# Mutating a minibinder against dihydroneopterin aldolase

Our target was a bacterial dihydroneopterin aldolase: MSAPYRSPIPLVTRGGSKTAAFPAAETARPATYLIRLRDFVVPMSIGVYAHEEERRQRVRISVEMEVELPAGGIGDDIGRVPSYEGLVQGLQALAEREHVRLIETVAEHVLDLAMAHPMVLRAVAEVEKLDVFPEAQSIGVRFERRREG

The binder started from this sequence: QESNAERIIRVLIYRKENGRPLSEAEIVFFAAELQRLVRAGDPDVDFVRGMSLDEIRDYLRRNFGR

Nothing here came from a binding measurement; every structure and every effect was predicted.

## 1. Gln1→His and Phe29→Leu

The first mutant of the binder carried Gln1→His and Phe29→Leu, and predicted affinity held about level. Phe29, on the binder's second helix, had rested against target Gly86, Leu87, Leu113 and His117. The smaller leucine kept Gly86 and Leu113, while the binder shifted and its Arg7 gained a hydrogen bond to the backbone of target Pro118. At the binder's tip, His1 gave up only a glancing contact with target Glu68. Another hydrophobic side chain apparently could serve at 29, but the starting design remained our baseline.

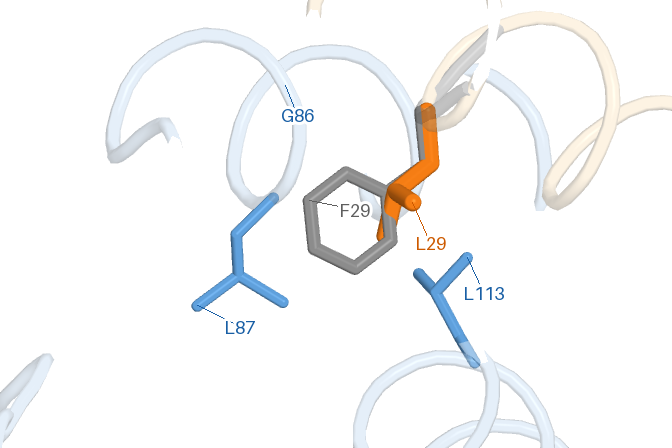
Phe29→Leu beside target Gly86, Leu87 and Leu113, with the old binder laid onto the new pose, the old side chain gray, the new one orange and target residues blue. In every panel, a dashed line is a polar contact in that particular model; only those that persist from model to model count as bonds in the text.

## 2. Phe29→Asp and Leu53→Gly

With Phe29→Asp and Leu53→Gly, predicted affinity fell sharply. The binder could no longer be placed reliably, so there were no new contacts to read. Aspartate would have pushed a charge toward the target's leucines. Binder Leu53 had only grazed target Gln89, but a flexible glycine there may have weakened the third helix. Either could have done the damage.

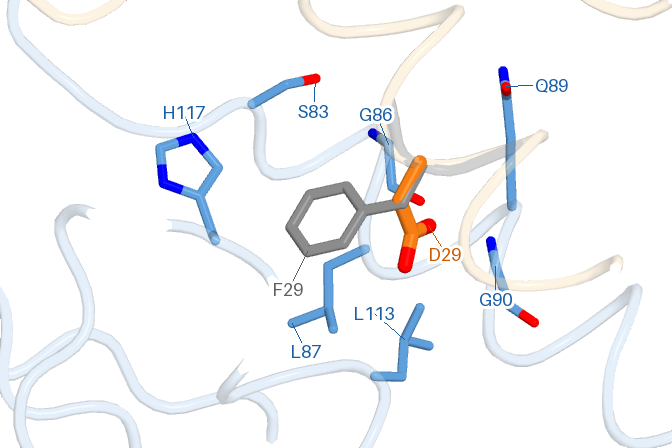
Phe29→Asp, laid onto the earlier design's pose, near target Gly86, Leu87, Leu113 and His117.

## 3. Phe30→Gln and Arg36→Pro

Next came Phe30→Gln with Arg36→Pro, and a large decrease in predicted affinity. Binder Phe30 had leaned on target Ala116, and Arg36 had hydrogen-bonded to the backbone of target Ile78 and Val81. The mutant gave no trustworthy complex. Proline was a natural suspect, since it cannot donate such bonds and tends to break helices, but it was never tested alone.

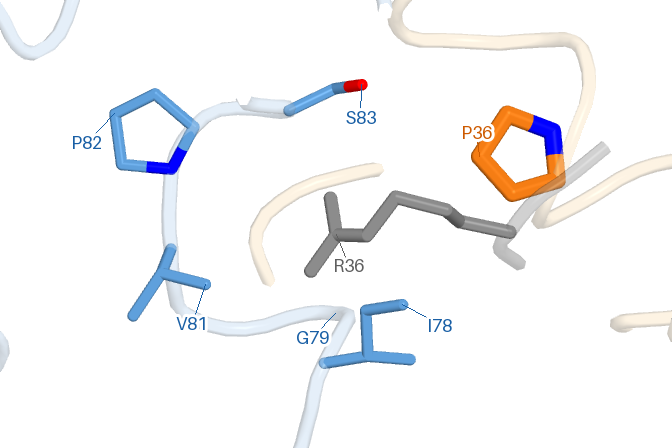
Arg36→Pro beside target Ile78, Gly79, Val81, Pro82 and Ser83.

## 4. Arg7→Tyr and Phe29→Tyr

Arg7→Tyr and Phe29→Tyr went in together, and predicted affinity fell steeply, leaving the binding mode unresolved. Arg7, on the binder's first helix, had formed a salt bridge with target Glu68, which tyrosine could not replace. At 29 the difference was just a hydroxyl group, though burying one near target Leu87 and Leu113 could have been costly.

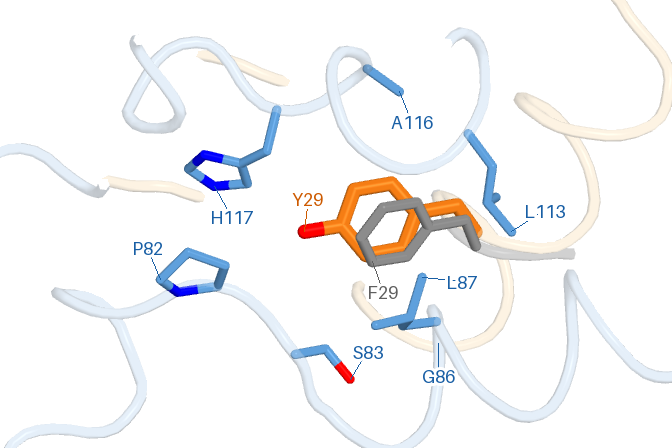
Phe29→Tyr among target Ser83, Gly86, Leu87, Leu113 and His117.

## 5. Phe29→Tyr and Phe30→Tyr

When Phe29→Tyr was paired with Phe30→Tyr, predicted affinity again decreased greatly. The original rings had covered target Leu87, Leu113, Ala116 and His117; with hydroxyls added, no convincing arrangement emerged. Tyr29 was common to this mutant and the previous one, which suggested that the patch disliked polar groups, although a second mutation clouded each case.

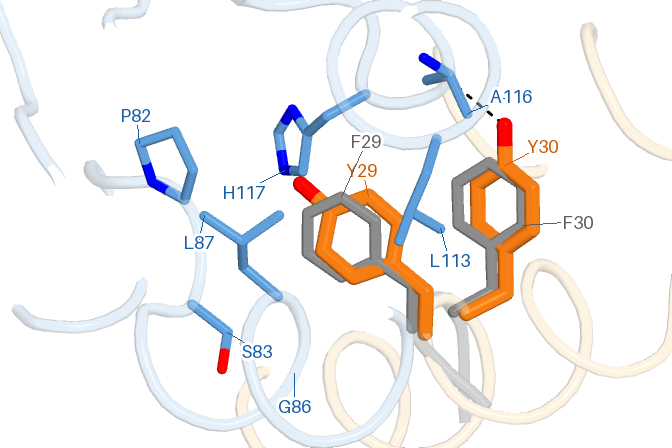
Phe29→Tyr and Phe30→Tyr near target Leu87, Leu113, Ala116 and His117.

## 6. Arg7→Glu and Arg36→Tyr

The combination of Arg7→Glu and Arg36→Tyr made predicted affinity fall a long way. Binder Glu7 still touched target Pro118, but the salt bridge to Glu68 was gone, and the like charges may have repelled. Binder Tyr36 kept the backbone hydrogen bond to target Ile78, lost the one to Val81 and pressed against Pro82. The binder also moved, pulling its Ala25 and Val28 off target Gly90 and its Glu26 off target Ala116. The blame could not be divided between the mutations.

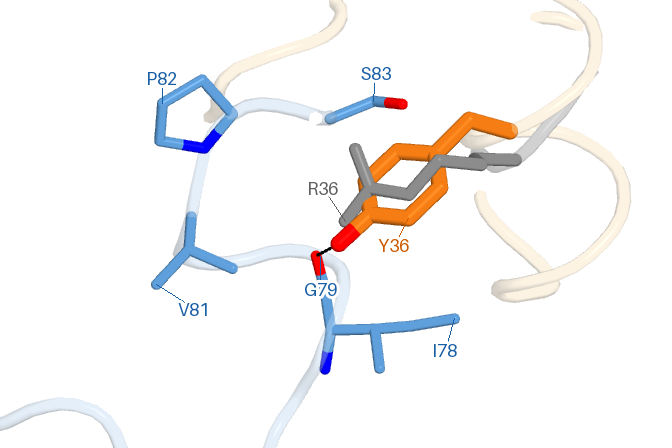
Arg36→Tyr beside target Ile78, Val81, Pro82 and Ser83.

## 7. Gln1→Arg

Gln1→Arg, on its own, left predicted affinity essentially unchanged. The glutamine had merely brushed target Glu68, and the arginine found no lasting partner. Elsewhere, binder Ile13 picked up target Ile9, while binder Ala25 let go of target Leu94. We still had the starting design as the baseline.

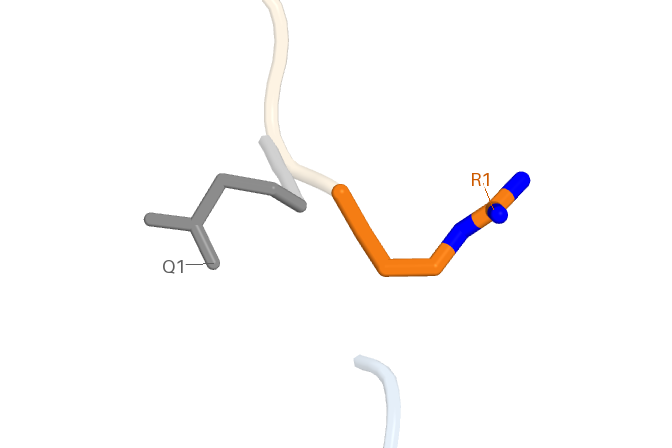
Gln1→Arg, with the old binder laid onto the new pose and no target residue close enough to draw.

## 8. Glu33→Asn

With Glu33→Asn, predicted affinity rose. Glu33, on the binder's second helix, had hydrogen-bonded to target His117 and to the backbone of target Ser83. Asparagine kept those bonds and moved its packing from target Pro82 to Ser83. Nearby, binder Arg36 gained a salt bridge to target Glu85 and lost its bond to the Ile78 backbone. A short, neutral amide probably suited this loop because it could make the polar contacts without burying a charge. This mutant became the baseline.

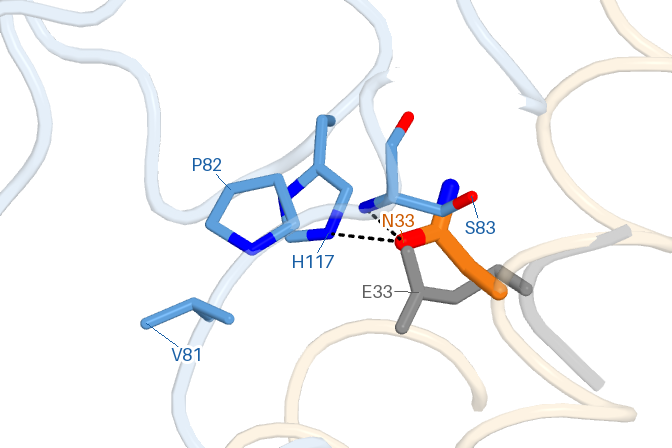
Glu33→Asn beside target Val81, Pro82, Ser83 and His117.

## 9. Asn18→Asp and Asn33→Gln

Asn18→Asp and Asn33→Gln followed, and predicted affinity decreased. Binder position 18 had no regular contact in either form. Gln33 retained the hydrogen bonds to target Ser83 and His117 and even added one to the Val81 backbone, but binder Arg36 lost its salt bridge to target Glu85. The longer amide may have fitted less well, though the new charge at 18 could not be ruled out.

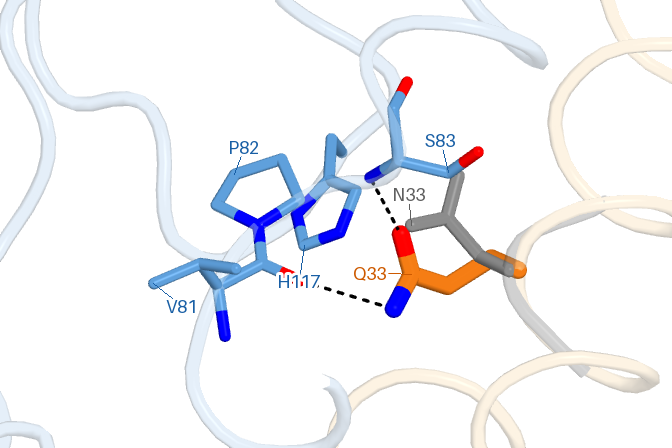
Asn33→Gln near target Val81, Pro82, Ser83 and His117.

## 10. Asn33→Leu

The single mutation Asn33→Leu brought a steep fall in predicted affinity, and no dependable placement on the target. Leucine was about the right size, but its side chain could not make asparagine's hydrogen bonds to target Ser83 and His117. The likely lesson was that polarity mattered here as well as shape.

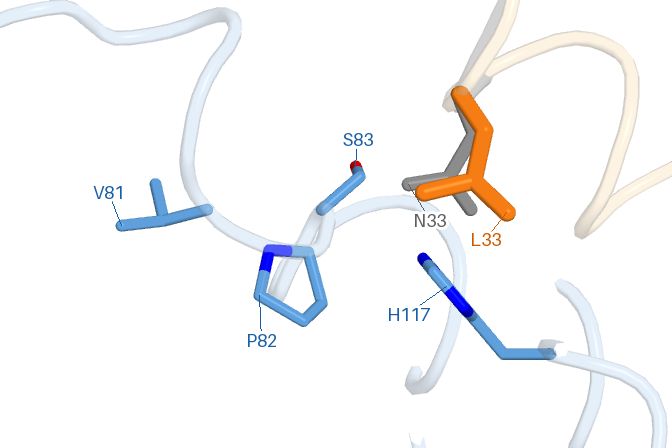
Asn33→Leu with target Val81, Pro82, Ser83 and His117.

## 11. Val28→Leu and Phe30→Met

After Val28→Leu and Phe30→Met, predicted affinity stayed about where it was. Binder Leu28 kept target Gln89 but lost Gly90, and Met30 only skimmed target Ala116, where the ring had sat. The salt bridge from binder Arg36 to target Glu85 disappeared too, so none of those lost contacts seemed essential. Neither mutation was carried forward.

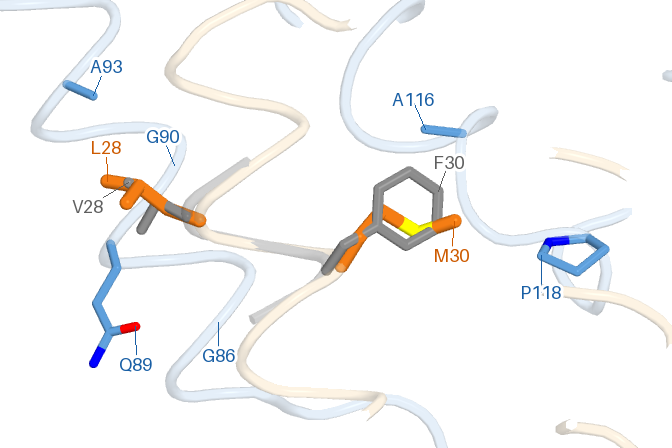
Val28→Leu and Phe30→Met near target Gln89, Gly90, Ala116 and Pro118.

## 12. Asn4→Thr and Ala32→Phe

This mutant combined Asn4→Thr with Ala32→Phe, and predicted affinity increased. Binder Ala32 had scarcely reached the target, whereas phenylalanine lay across Glu85, Gly86 and Gln89 of a target helix. Binder Thr4 stayed against target Met119 but lost asparagine's hydrogen bond to the Gly79 backbone. Binder Arg7 gained contact with target Met119, while hydrogen bonds were lost from binder Asn33 to target His117 and from binder Arg36 to the target backbone at Val81 and Pro82.

A broad ring over the space left by a glycine plausibly outweighed those losses, but neither mutation was isolated. Both entered the baseline.

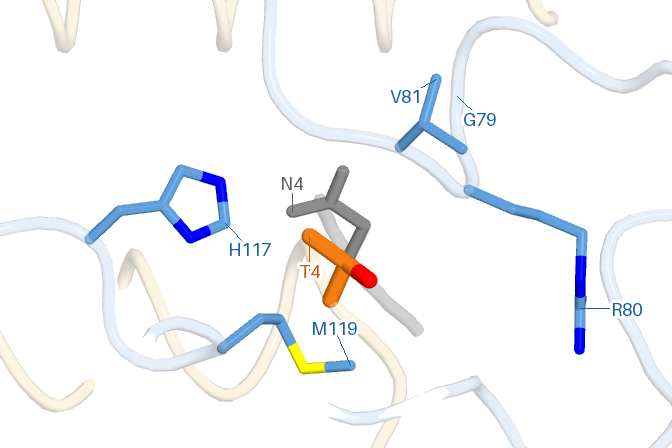
Asn4→Thr near target Gly79, Arg80, Val81, His117 and Met119.

## 13. Asp42→Ser

Asp42→Ser made no appreciable difference to predicted affinity. This binder loop position had no persistent contact with the target before or after. Binder Arg36 regained a hydrogen bond to the backbone of target Pro82, without evident benefit, and the baseline stood.

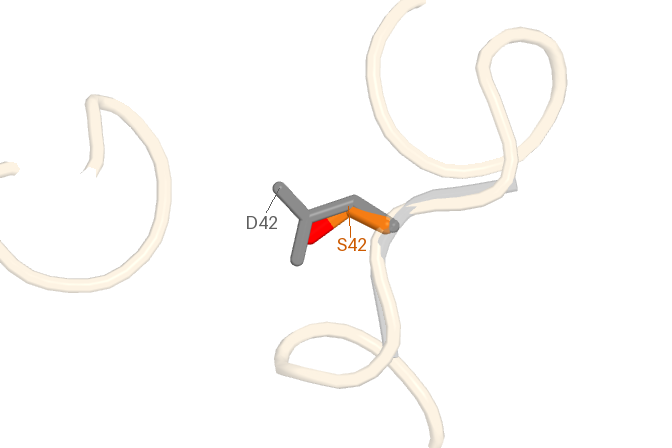
Asp42→Ser, with no target residue near enough to show.

## 14. Tyr14→Asp

With Tyr14→Asp, predicted affinity was again about the same. Trading an aromatic ring for a small acid was a big chemical change, but neither residue engaged the target steadily from this spot on the binder's first helix. The baseline kept its tyrosine.

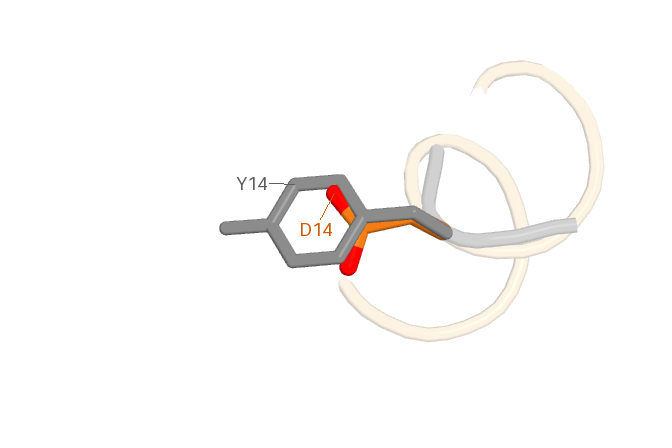
Tyr14→Asp, with no target residue within drawing range.

## 15. Val11→Ala and Arg36→Gln

Val11→Ala arrived with Arg36→Gln, and predicted affinity rose. Binder Gln36 preserved arginine's packing against target Ile78 and Ser83 and its hydrogen bond to the Ile78 backbone, and it bonded to the Val81 backbone as well. Binder Ala11, like the valine, touched target Pro118. The binder settled differently, its Arg7 now bonding to the backbone of target Pro118 and its Ile8 reaching target His117.

Perhaps alanine let the first helix sit more snugly, or the shorter amide matched the target loop better; the pair could not tell us which. Both mutations joined the baseline.

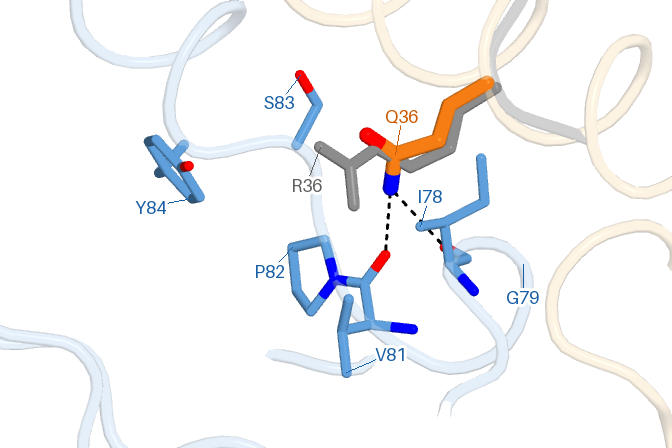
Arg36→Gln beside target Ile78, Val81, Pro82, Ser83 and Tyr84.

## 16. Arg7→Ser

Arg7→Ser left predicted affinity roughly level. Serine still touched target Pro118, but it gave up the hydrogen bond to that residue's backbone, the contact with target Met119 and the salt bridge to target Glu68. Those losses did not explain so flat a result, and suggested that the arginine contributed less than its contacts implied. The baseline did not change.

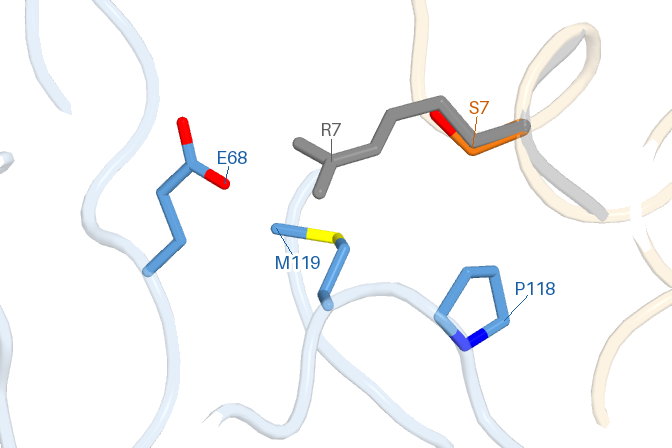
Arg7→Ser with target Glu68, Pro118 and Met119.

## 17. Phe32→Thr and Asn33→Ile

For Phe32→Thr with Asn33→Ile, predicted affinity fell. Binder Thr32 still met target Glu85 and Gly86, and hydrogen-bonded to Gln89 where the ring had packed. Binder Ile33 leaned on target His117 and lost the bond to the Ser83 backbone. The binder shifted and made new contacts, including its Val28 with target Ala93 and its Gln36 hydrogen-bonding to target Ser83. These apparently did not make up for the missing ring, the missing amide, or both.

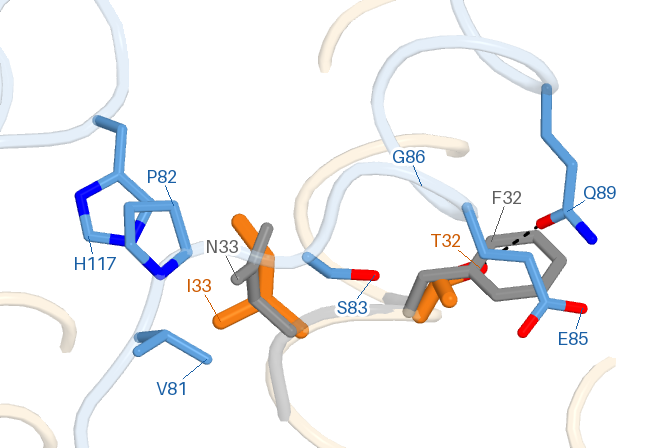
Phe32→Thr and Asn33→Ile near target Ser83, Glu85, Gly86, Gln89 and His117.

## 18. Ala25→Tyr and Glu26→Trp

Ala25→Tyr and Glu26→Trp produced a large decrease in predicted affinity. Binder Tyr25 reached beyond alanine's partners, target Gly90 and Leu94, to Ala93, Arg97 and Leu113, and hydrogen-bonded to His109. Binder Trp26 kept target Ala116, left Leu113 and bonded to the Asp112 backbone. Such rich contacts did not account for the outcome. The bulk may have levered the binder out of position, since it moved and its Arg7 and Ala11 parted from target Met119 and Pro118, respectively.

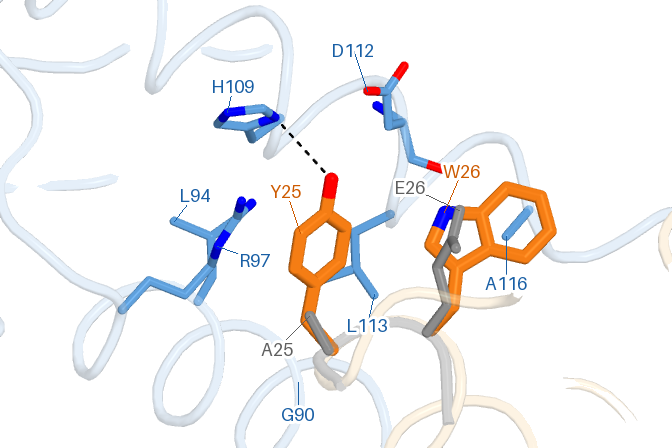
Ala25→Tyr and Glu26→Trp, with the old binder laid onto the new pose, near target Gly90, Leu94, His109, Asp112 and Ala116.

## 19. Arg7→Ser and Asn33→Leu

When Arg7→Ser and Asn33→Leu were combined, predicted affinity decreased. Binder Ser7 again kept only its contact with target Pro118. Binder Leu33 nestled against target Pro82, Ser83 and His117, but without the hydrogen bond to the Ser83 backbone. Because Arg7→Ser alone had been neutral on this baseline, leucine was the likelier cause.

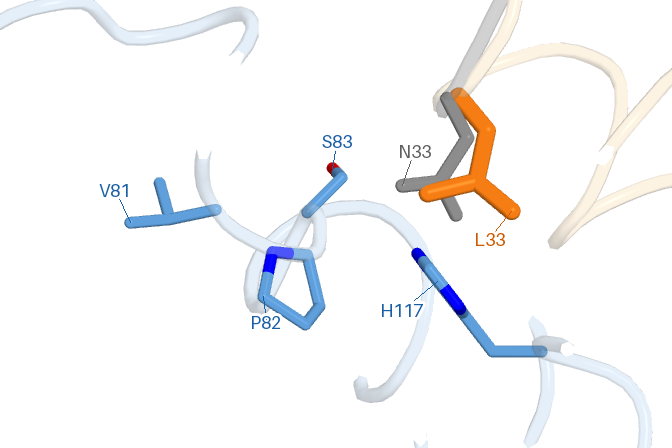
Asn33→Leu beside target Val81, Pro82, Ser83 and His117.

## The final design and what the target wanted

The best design was mutant 15, which carried Asn4→Thr, Val11→Ala, Ala32→Phe, Glu33→Asn and Arg36→Gln. Its predicted affinity had risen far above the starting design's, and its interface was modelled with confidence.

Its sequence was: QESTAERIIRALIYRKENGRPLSEAEIVFFAFNLQQLVRAGDPDVDFVRGMSLDEIRDYLRRNFGR

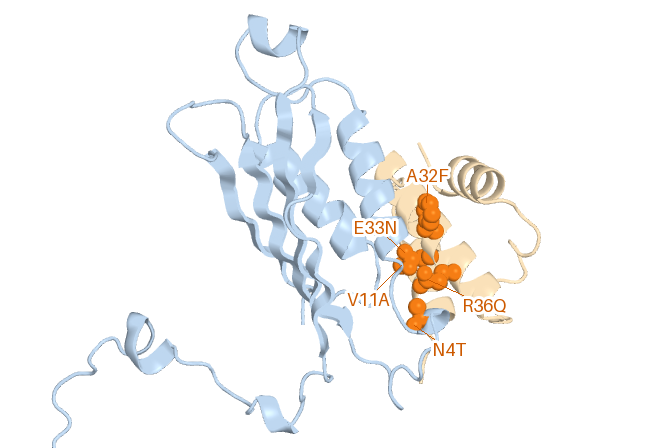
The whole final complex, with the target pale blue, the binder pale orange and the side chains that differ from the start as orange spheres.

So what did the predictions favor? Most of the interface lay along the binder's second helix, and one part of it called for hydrophobic side chains. Phenylalanine at 29 sat against target Gly86, Leu87, Leu113 and His117, with leucine a tolerated substitute. Phenylalanine at 32, which arrived together with Thr4, covered target Glu85, Gly86 and Gln89.

Facing the target loop from Ile78 to Ser83, the predictions favored neutral amides that hydrogen-bonded to the backbone. Asparagine at binder position 33 had the clearest support, while glutamine at 36 shared its gain with Ala11. On the binder's first helix, positions 7, 8 and 11 gathered around target Pro118, with nonpolar side chains at 8 and 11 and either arginine or serine serving at 7. The changes tried alone at binder positions 1, 14 and 42 mattered little.

The predictions argued most directly against a nonpolar residue at binder position 33. With the caution owed to paired mutations, they also disfavored aspartate or tyrosine at 29, proline or tyrosine at 36, an acid at 7, and large aromatics together at 25 and 26, however much extra surface those rings touched.